# Reading the interface of a minibinder for Hfx-Cass5

The target is an integron cassette protein from Bacteroidota that contains an Hfx-Cass5 domain; the sequence here may be just one domain of it.

Target sequence: MIQTDNIKSIEIDREGKLHVVTDMTTYPMIYRTATEVHWDVDKHSLYSPKPREWSYIKWYSHILDVCKTECSCKLLLTTETTWVNVPEELKNEIIEITPENR

The site centres on the target's loop from M24 to M29 and the helical residues Y31, R32 and T33 that follow. Q3, on a strand, and the stretch from E70 to S72 also contribute, with V41 at the margin.

The starting binder has 94 residues: SKKKTKEEKKIEEEIREEFVEKLMEQMVKRIPGITPRILIILKEWLKEYVENSNVEEQREILKSEDPDKEVVKFIKNNNIVAQFKNYLKRELKQ

Predicted starting complex, target first:
């Protein structure tokens, strides 16, 4: 029932959008079921808008939640997860709330 | 390489159409009690899914030794049945 996938990378792009790059699973239709969560086919990522009212960690948590509830997939951090343009404080917040794959 | 010719776009559309048909064959088997209305919704949803997906992966699956087996793996690896069922619940509730 609940599938897992690894997070390959977490990135903030030049537009300030948070991207969660998945290892295997794709979500090209997620935008039809989830508020402001989109799929970037070229980056292989789920992404959210540049923060305005919501913080980065709140958008990140939303991405994980919709992936789990709407797509039945739990996203996991690994020791191989890379980080691009993510401030250290945000990285620590993400690590605290994200389950790990061993 | 960056810009696609008219012929390359046509070939990609043919790949996407074939992939949709393969997906339809396998998805219908996995959705019990499917009605004609749901079939129409499924086909339109899968067309959009495939258009928003990587065509090179689709090409590799279709050229494989056993495309039907690879399509089944694709459906399972991406949780496509679950994604469609959740979409359908929202669509029918309006």
């Amino acid at each position: 029932m609940i599938q897992t996938d690894n997070i390959k990378s977490i990135e903030i792009d030049r537009e300030g959008k948070l991207h969660v790059v998945t290892d295997m699973t794709t979500y090209p239709m997620i935008y039809r079921t989830a508020t402001e969560v989109h799929w970037d086919v070229d980056k292989h990522s789920l992404y959210s808008p540049k923060p305005r009212e919501w913080s980065y960690i709140k958008w990140y948590s939303h991405i994980l939640d919709v992936c789990k509830t709407e797509c039945s997939c739990k996203l996991l951090l690994t020791t191989e997860t890379t980080w691009v343009n993510v401030p250290e404080e945000l990285k620590n917040e993400i690590i605290e709330i994200t389950p790990e794959n061993r | 390489s960056k810009k696609k010719t008219k012929e390359e776009k046509k070939i990609e559309e043919e790949i996407r159409e074939e992939f949709v048909e393969k997906l339809m064959e396998q998805m219908v088997k996995r959705i019990p009690g499917i009605t004609p209305r749901i079939l129409i919704i499924l086909k339109e949803w899968l067309k959009e899914y495939v258009e928003n997906s990587n065509v090179e992966e689709q090409r590799e699956i279709l050229k494989s030794e056993d495309p039907d087996k690879e399509v089944v793996k694709f459906i399972k690896n991406n949780n496509i049945v679950a994604q469609f069922k959740n979409y359908l619940k929202r669509e029918l509730k309006q």

The binder presents W45, E48 and Y49 from helix 2, N77 and N78 from helix 4, N79 from a loop, and Q83, N86, Y87 and R90 from helix 5. All structures and binding effects here are predictions, and experiments might show otherwise. Each step makes substitutions in the parent, meaning the best design so far.

## 1. N52L/N78H

Binder N52, on helix 2, only grazes the target around P28, while binder N78 hydrogen-bonds to the backbone and side chain of target T26. Predicted affinity is essentially unchanged, and the parent stays. L52 rests on target P28, and H78 preserves the T26 bonds. Elsewhere, binder Q83 and N86 gain contacts with target Y27 and S72, while binder N77 loses its bond to target Q3, so gains and losses may cancel.

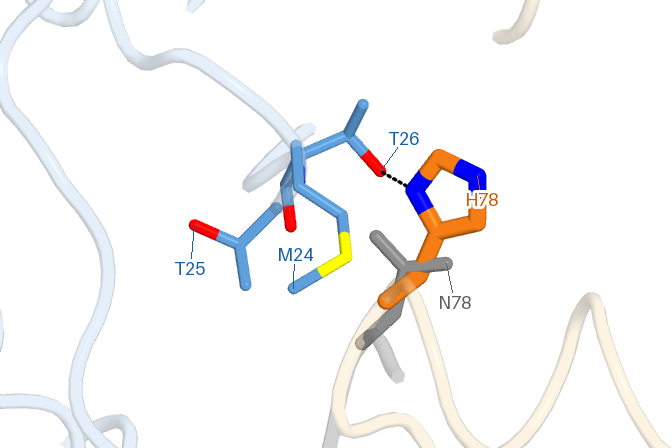
N78H, with the old side chain in gray, the new one in orange, and target M24, T25 and T26 in blue. Here and below, any dashes link polar atoms that lie close in one sampled model; some don't hold up in repeat predictions, and the text doesn't count them.

## 2. E48Q/K76Q

Binder E48 lies against target M29 and R32, hydrogen-bonds to Y31 and forms a salt bridge with R32; binder K76 just brushes target Q3. The pair has lower predicted affinity and is dropped. The variant cannot be placed reliably on the target. Losing the charge that pairs with R32 is a plausible cause, though K76Q may contribute.

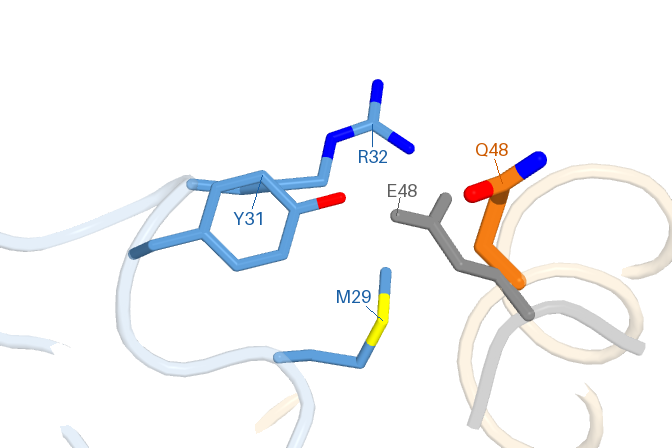
E48Q beside target M29, Y31 and R32.

## 3. R90V

Binder R90 leans on target T33 and makes a salt bridge with target E70. With valine, predicted affinity is higher, and this becomes the parent. V90 keeps the T33 contact without the salt bridge. Exposed ion pairs often earn little in water, and a compact side chain may meet the threonine methyl group without the cost of immobilising an arginine.

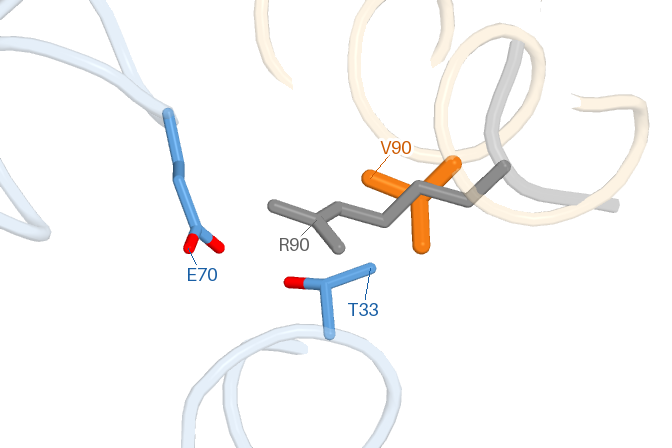
R90V with target T33 and E70.

## 4. N54M

N54, in a binder loop, is only just within reach of target V41. Predicted affinity hardly moves, so asparagine stays. Methionine does settle against V41, but a peripheral contact may barely repay the ordering of a flexible side chain.

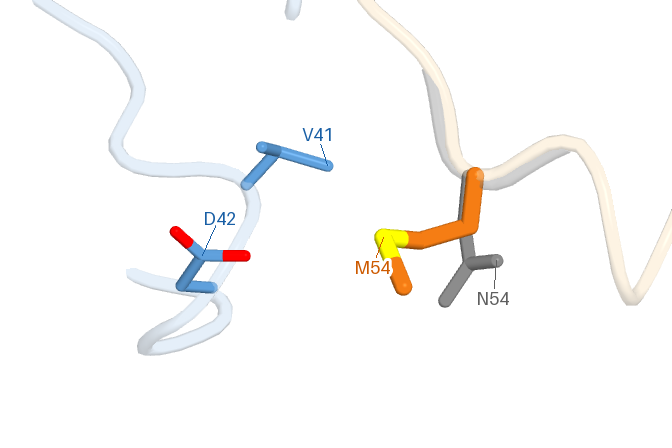
N54M near target V41 and D42.

## 5. E48Y/Q83M

Binder E48 engages target M29, Y31 and R32, while binder Q83 hydrogen-bonds to the target's T26 backbone and lies against C71. Predicted affinity is far lower, and the parent is retained. No dependable binding geometry emerges. Tyrosine lacks the charge for the salt bridge and methionine lacks glutamine's hydrogen-bonding amide, so either loss could be responsible.

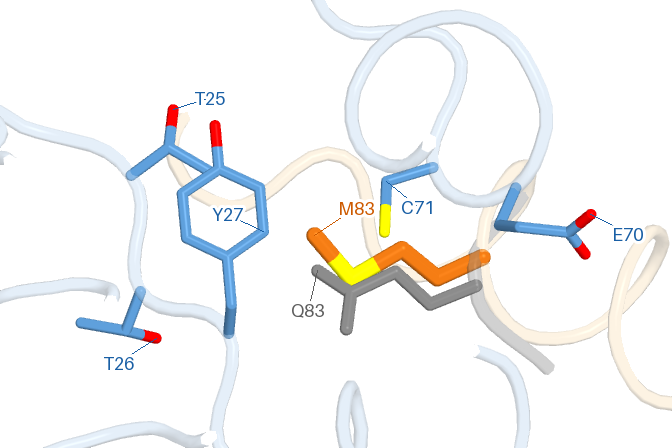
Q83M among target T25, T26, Y27, E70 and C71.

## 6. N52I/A82S

In this parent, binder N52 rests on target P28, and binder A82, on helix 5, skims target E70, C71 and S72. The result is a much lower predicted affinity, and neither substitution is kept. The binder's placement becomes uncertain. Branched isoleucine may fit poorly against the proline, and serine favors a helix less than alanine does, but the effects cannot be separated.

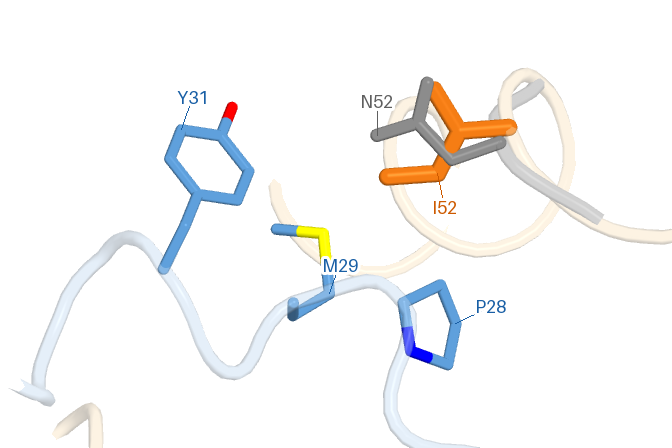
N52I with target P28, M29 and Y31.

## 7. N52L/Y87F

Binder N52 contacts target P28, and binder Y87 lies along target R32. Predicted affinity is higher, and both substitutions enter the parent. L52 and F87 keep the same partners while shedding polar groups, which may make them cheaper to bury. Neither can claim the gain alone, especially as N52L made no net difference alongside N78H.

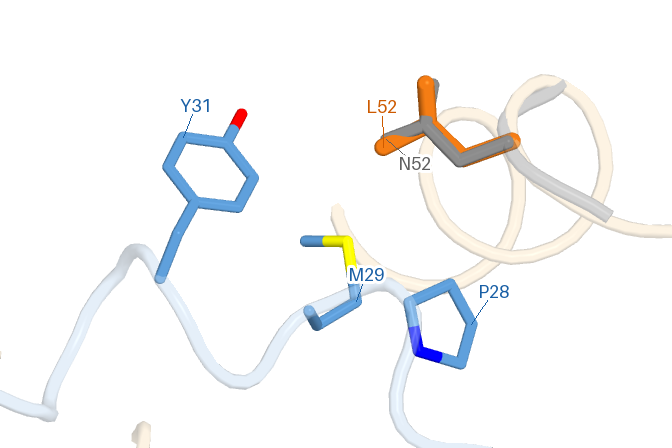
N52L facing target P28, M29 and Y31.

## 8. L52Y

Binder L52 sits against the ring of target P28. Tyrosine gives lower predicted affinity, so leucine remains. Y52 makes only glancing contact with target P28, W39 and V41, suggesting that its larger, rigid side chain cannot reproduce leucine's fit.

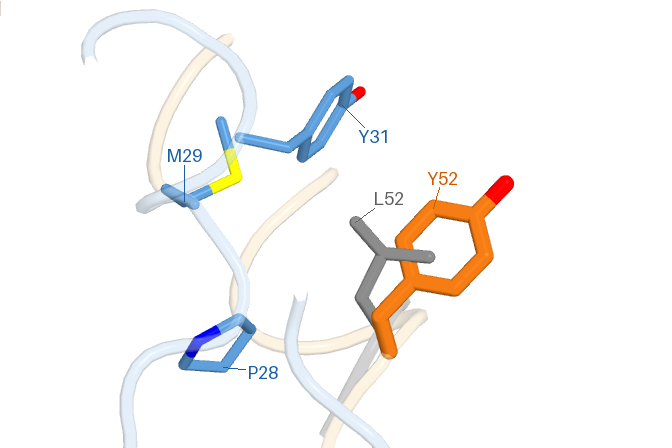
L52Y beside target P28, M29 and Y31.

## 9. N54F/V90T

Binder N54 grazes target V41, and binder V90 rests on target T33. Predicted affinity is far lower, and the pair is discarded. F54 gains contact with V41, while T90 largely loses touch with T33. Swapping a valine methyl for a hydroxyl may spoil that small nonpolar contact, although phenylalanine in the loop could carry its own cost.

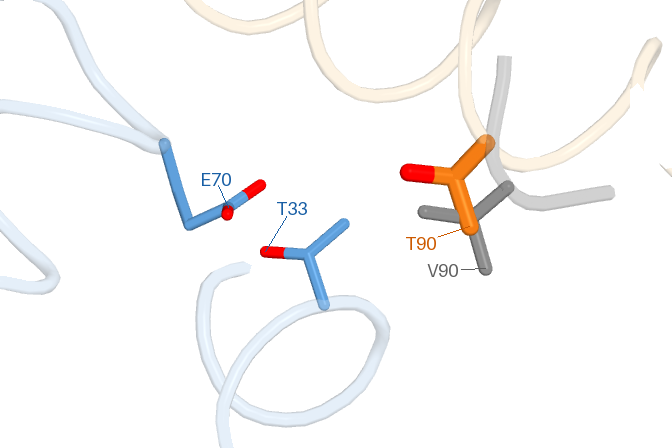
V90T near target T33 and E70.

## 10. Y49R/V90I

Binder Y49 hydrogen-bonds to target T26 and covers P28 and M29; binder V90 meets target T33. The variant's predicted affinity is much lower, leaving the parent in place. Its new contacts cannot be assigned with confidence. Replacing a central aromatic ring with a flexible, charged chain seems the greater disruption, but isoleucine's extra bulk is not tested separately.

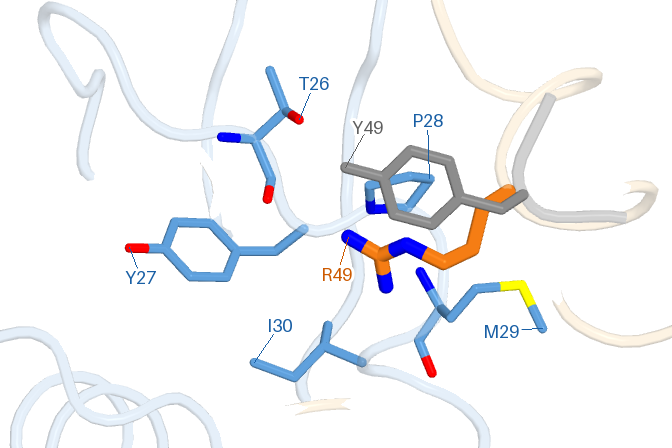
Y49R, laid onto the parent's pose, with target T26, Y27, P28, M29 and I30.

## 11. W45E/Y49V

Binder W45 and Y49 both press against target M29, with Y49 also reaching target T26 and P28. Predicted affinity ends up far lower, and both aromatics are retained. The modelled complex is unreliable. Removing both rings probably strips M29 of much of its hydrophobic cover, and valine cannot supply the bond to T26.

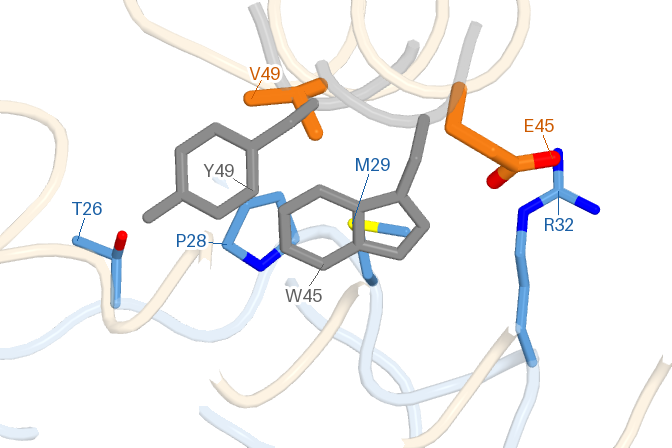
W45E and Y49V with target T26, P28, M29 and R32.

## 12. N79R

Binder N79 lies against target Q3 and hydrogen-bonds to it and to the backbone of target C71 and S72. With arginine, predicted affinity is lower, and the parent stands. R79 loses these bonds and merely brushes Q3 and C71. Backbone partners have little freedom to adjust, so asparagine's short reach probably matters.

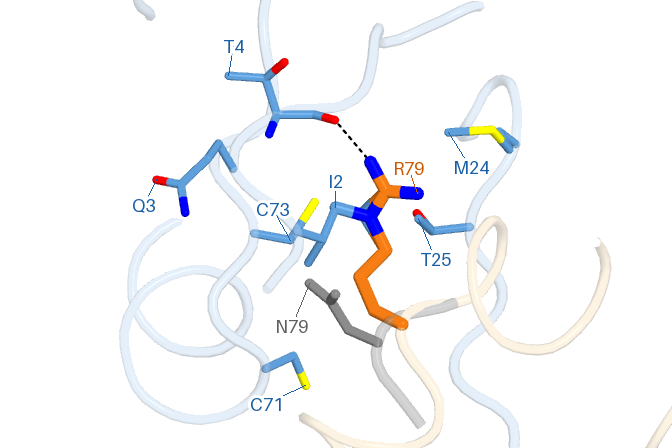
N79R amid target residues including Q3, M24, T25 and C71.

## 13. E48M/F87V

Binder E48 and F87 share target R32, through a salt bridge and ring contact respectively; E48 also meets target M29 and Y31. Predicted affinity is much lower, so neither substitution is carried forward. There is no trustworthy pose to inspect. R32 presumably loses both its countercharge and a broad supporting surface.

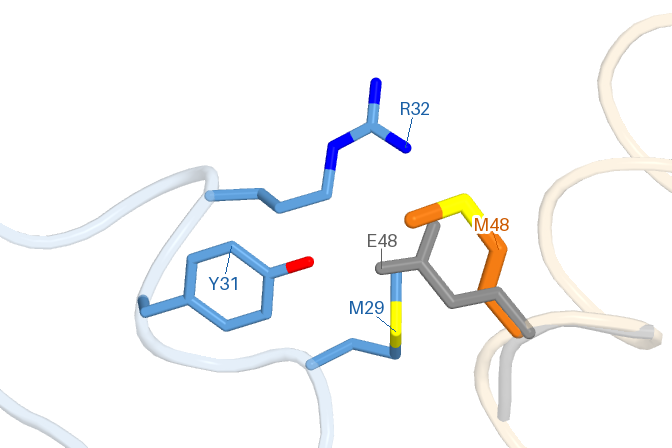
E48M next to target M29, Y31 and R32.

## 14. V28T

Binder V28, on helix 1, has no consistent contact with the target. Predicted affinity is about the same, and valine stays. Threonine finds no lasting partner either, and its similar shape is probably tolerated away from the interface.

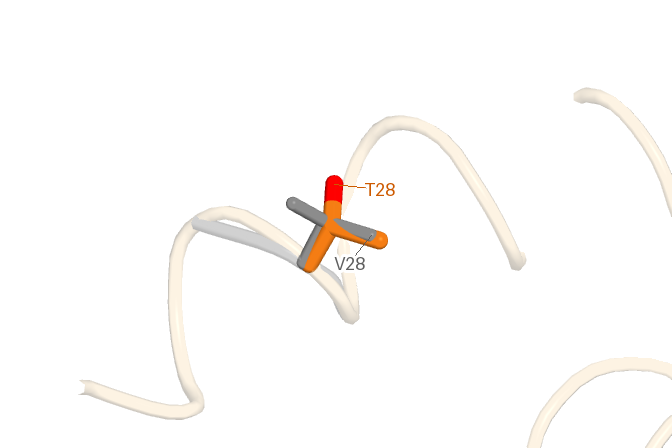
V28T in the binder, with no target residue near enough to draw.

## 15. W45Y/N77K

Binder W45 contacts target M29; binder N77 lies against target M24 and makes a backbone hydrogen bond to target Q3. Together the substitutions give higher predicted affinity and form the new parent. Y45 still covers M29, while K77 keeps the M24 contact and has its backbone bond with target T25 instead. A smaller ring may suffice, and lysine's aliphatic stem may suit methionine, but their shares of the gain are unknown.

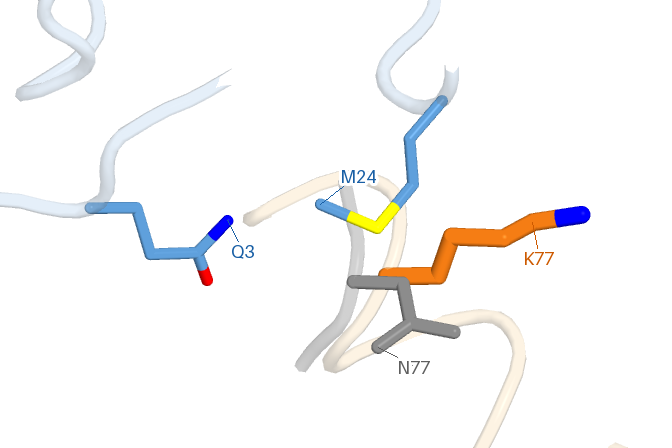
N77K with target Q3 and M24.

## 16. S53M

S53, in the binder loop after helix 2, lightly touches target P28 and V41. Predicted affinity is far lower with methionine, and serine is kept. M53 has no persistent target contact, while binder Q83 gains one with target Y27. These contacts do not explain so large a loss; the loop may need a small residue to hold its shape.

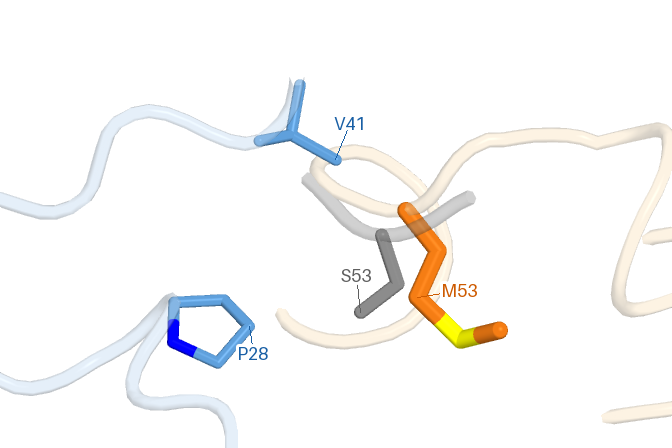
S53M near target P28 and V41.

## 17. I40K/A82P

Binder I40, on helix 2, has no regular target partner, and binder A82 skims target E70 through S72. There is no appreciable change in predicted affinity, so the parent is kept. K40 remains unengaged, P82 meets target S72, and binder N79 picks up a bond to target Q3. These additions may be offset by the strain of a proline in a helix.

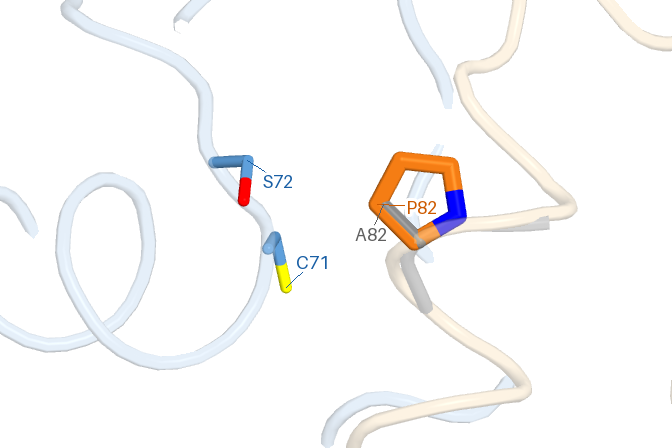
A82P beside target C71 and S72.

## 18. L52H

Binder L52 is still seated on target P28. Histidine brings lower predicted affinity and is not adopted. H52 lies against target Y31 instead. As with tyrosine, weakening the nonpolar contact with the proline is the likely cost.

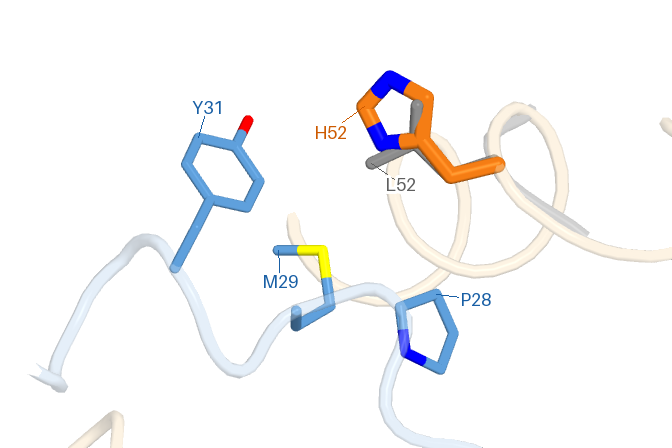
L52H with target P28, M29 and Y31.

## The final design

The best design is the parent from step 15, carrying W45Y/N52L/N77K/Y87F/R90V. Its predicted affinity is far higher than that of the starting binder, and its interface is modelled with confidence.

Final sequence: SKKKTKEEKKIEEEIREEFVEKLMEQMVKRIPGITPRILIILKEYLKEYVELSNVEEQREILKSEDPDKEVVKFIKKNNIVAQFKNFLKVELKQ

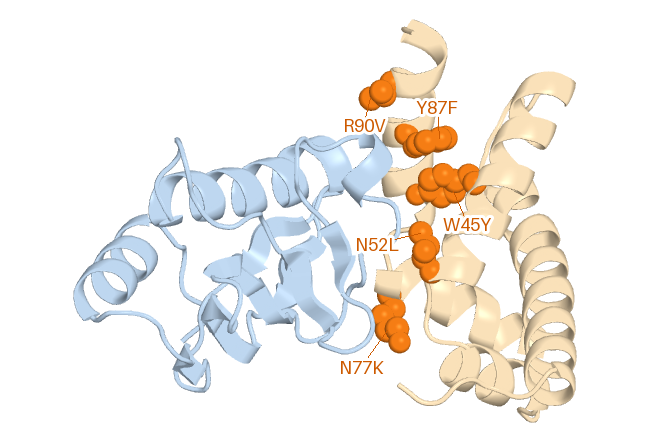
The whole final complex, with the target pale blue, the binder pale orange, and side chains that differ from the start as orange spheres.

## What this target wants from a binder

On binder helix 2, the predictions favor hydrophobic cover for target P28 and M29: an aromatic ring at 45, leucine at 52, and tyrosine at 49, which also bonds to target T26. Glutamate at 48 pairs with target Y31 and R32. Every variant replacing E48 or Y49 has lower predicted affinity, though each carries a second substitution.

The binder's polar contacts centre on the amides of N78, N79 and Q83, which bond to the target backbone at T26, C71 and S72. Beside them, binder K77 lies against target M24 and bonds through the backbone to target T25. On helix 5, binder N86 meets target E70, and the predictions favor phenylalanine at 87 over target R32 and T33, with compact, nonpolar valine at 90 against T33.

The clearest things to avoid, judging by single substitutions in the binder, are tyrosine or histidine at 52, methionine at 53 and arginine at 79. Extra contact alone is a poor guide: reaching target V41 brings no predicted benefit, while giving up the salt bridge to target E70 with R90V raises predicted affinity.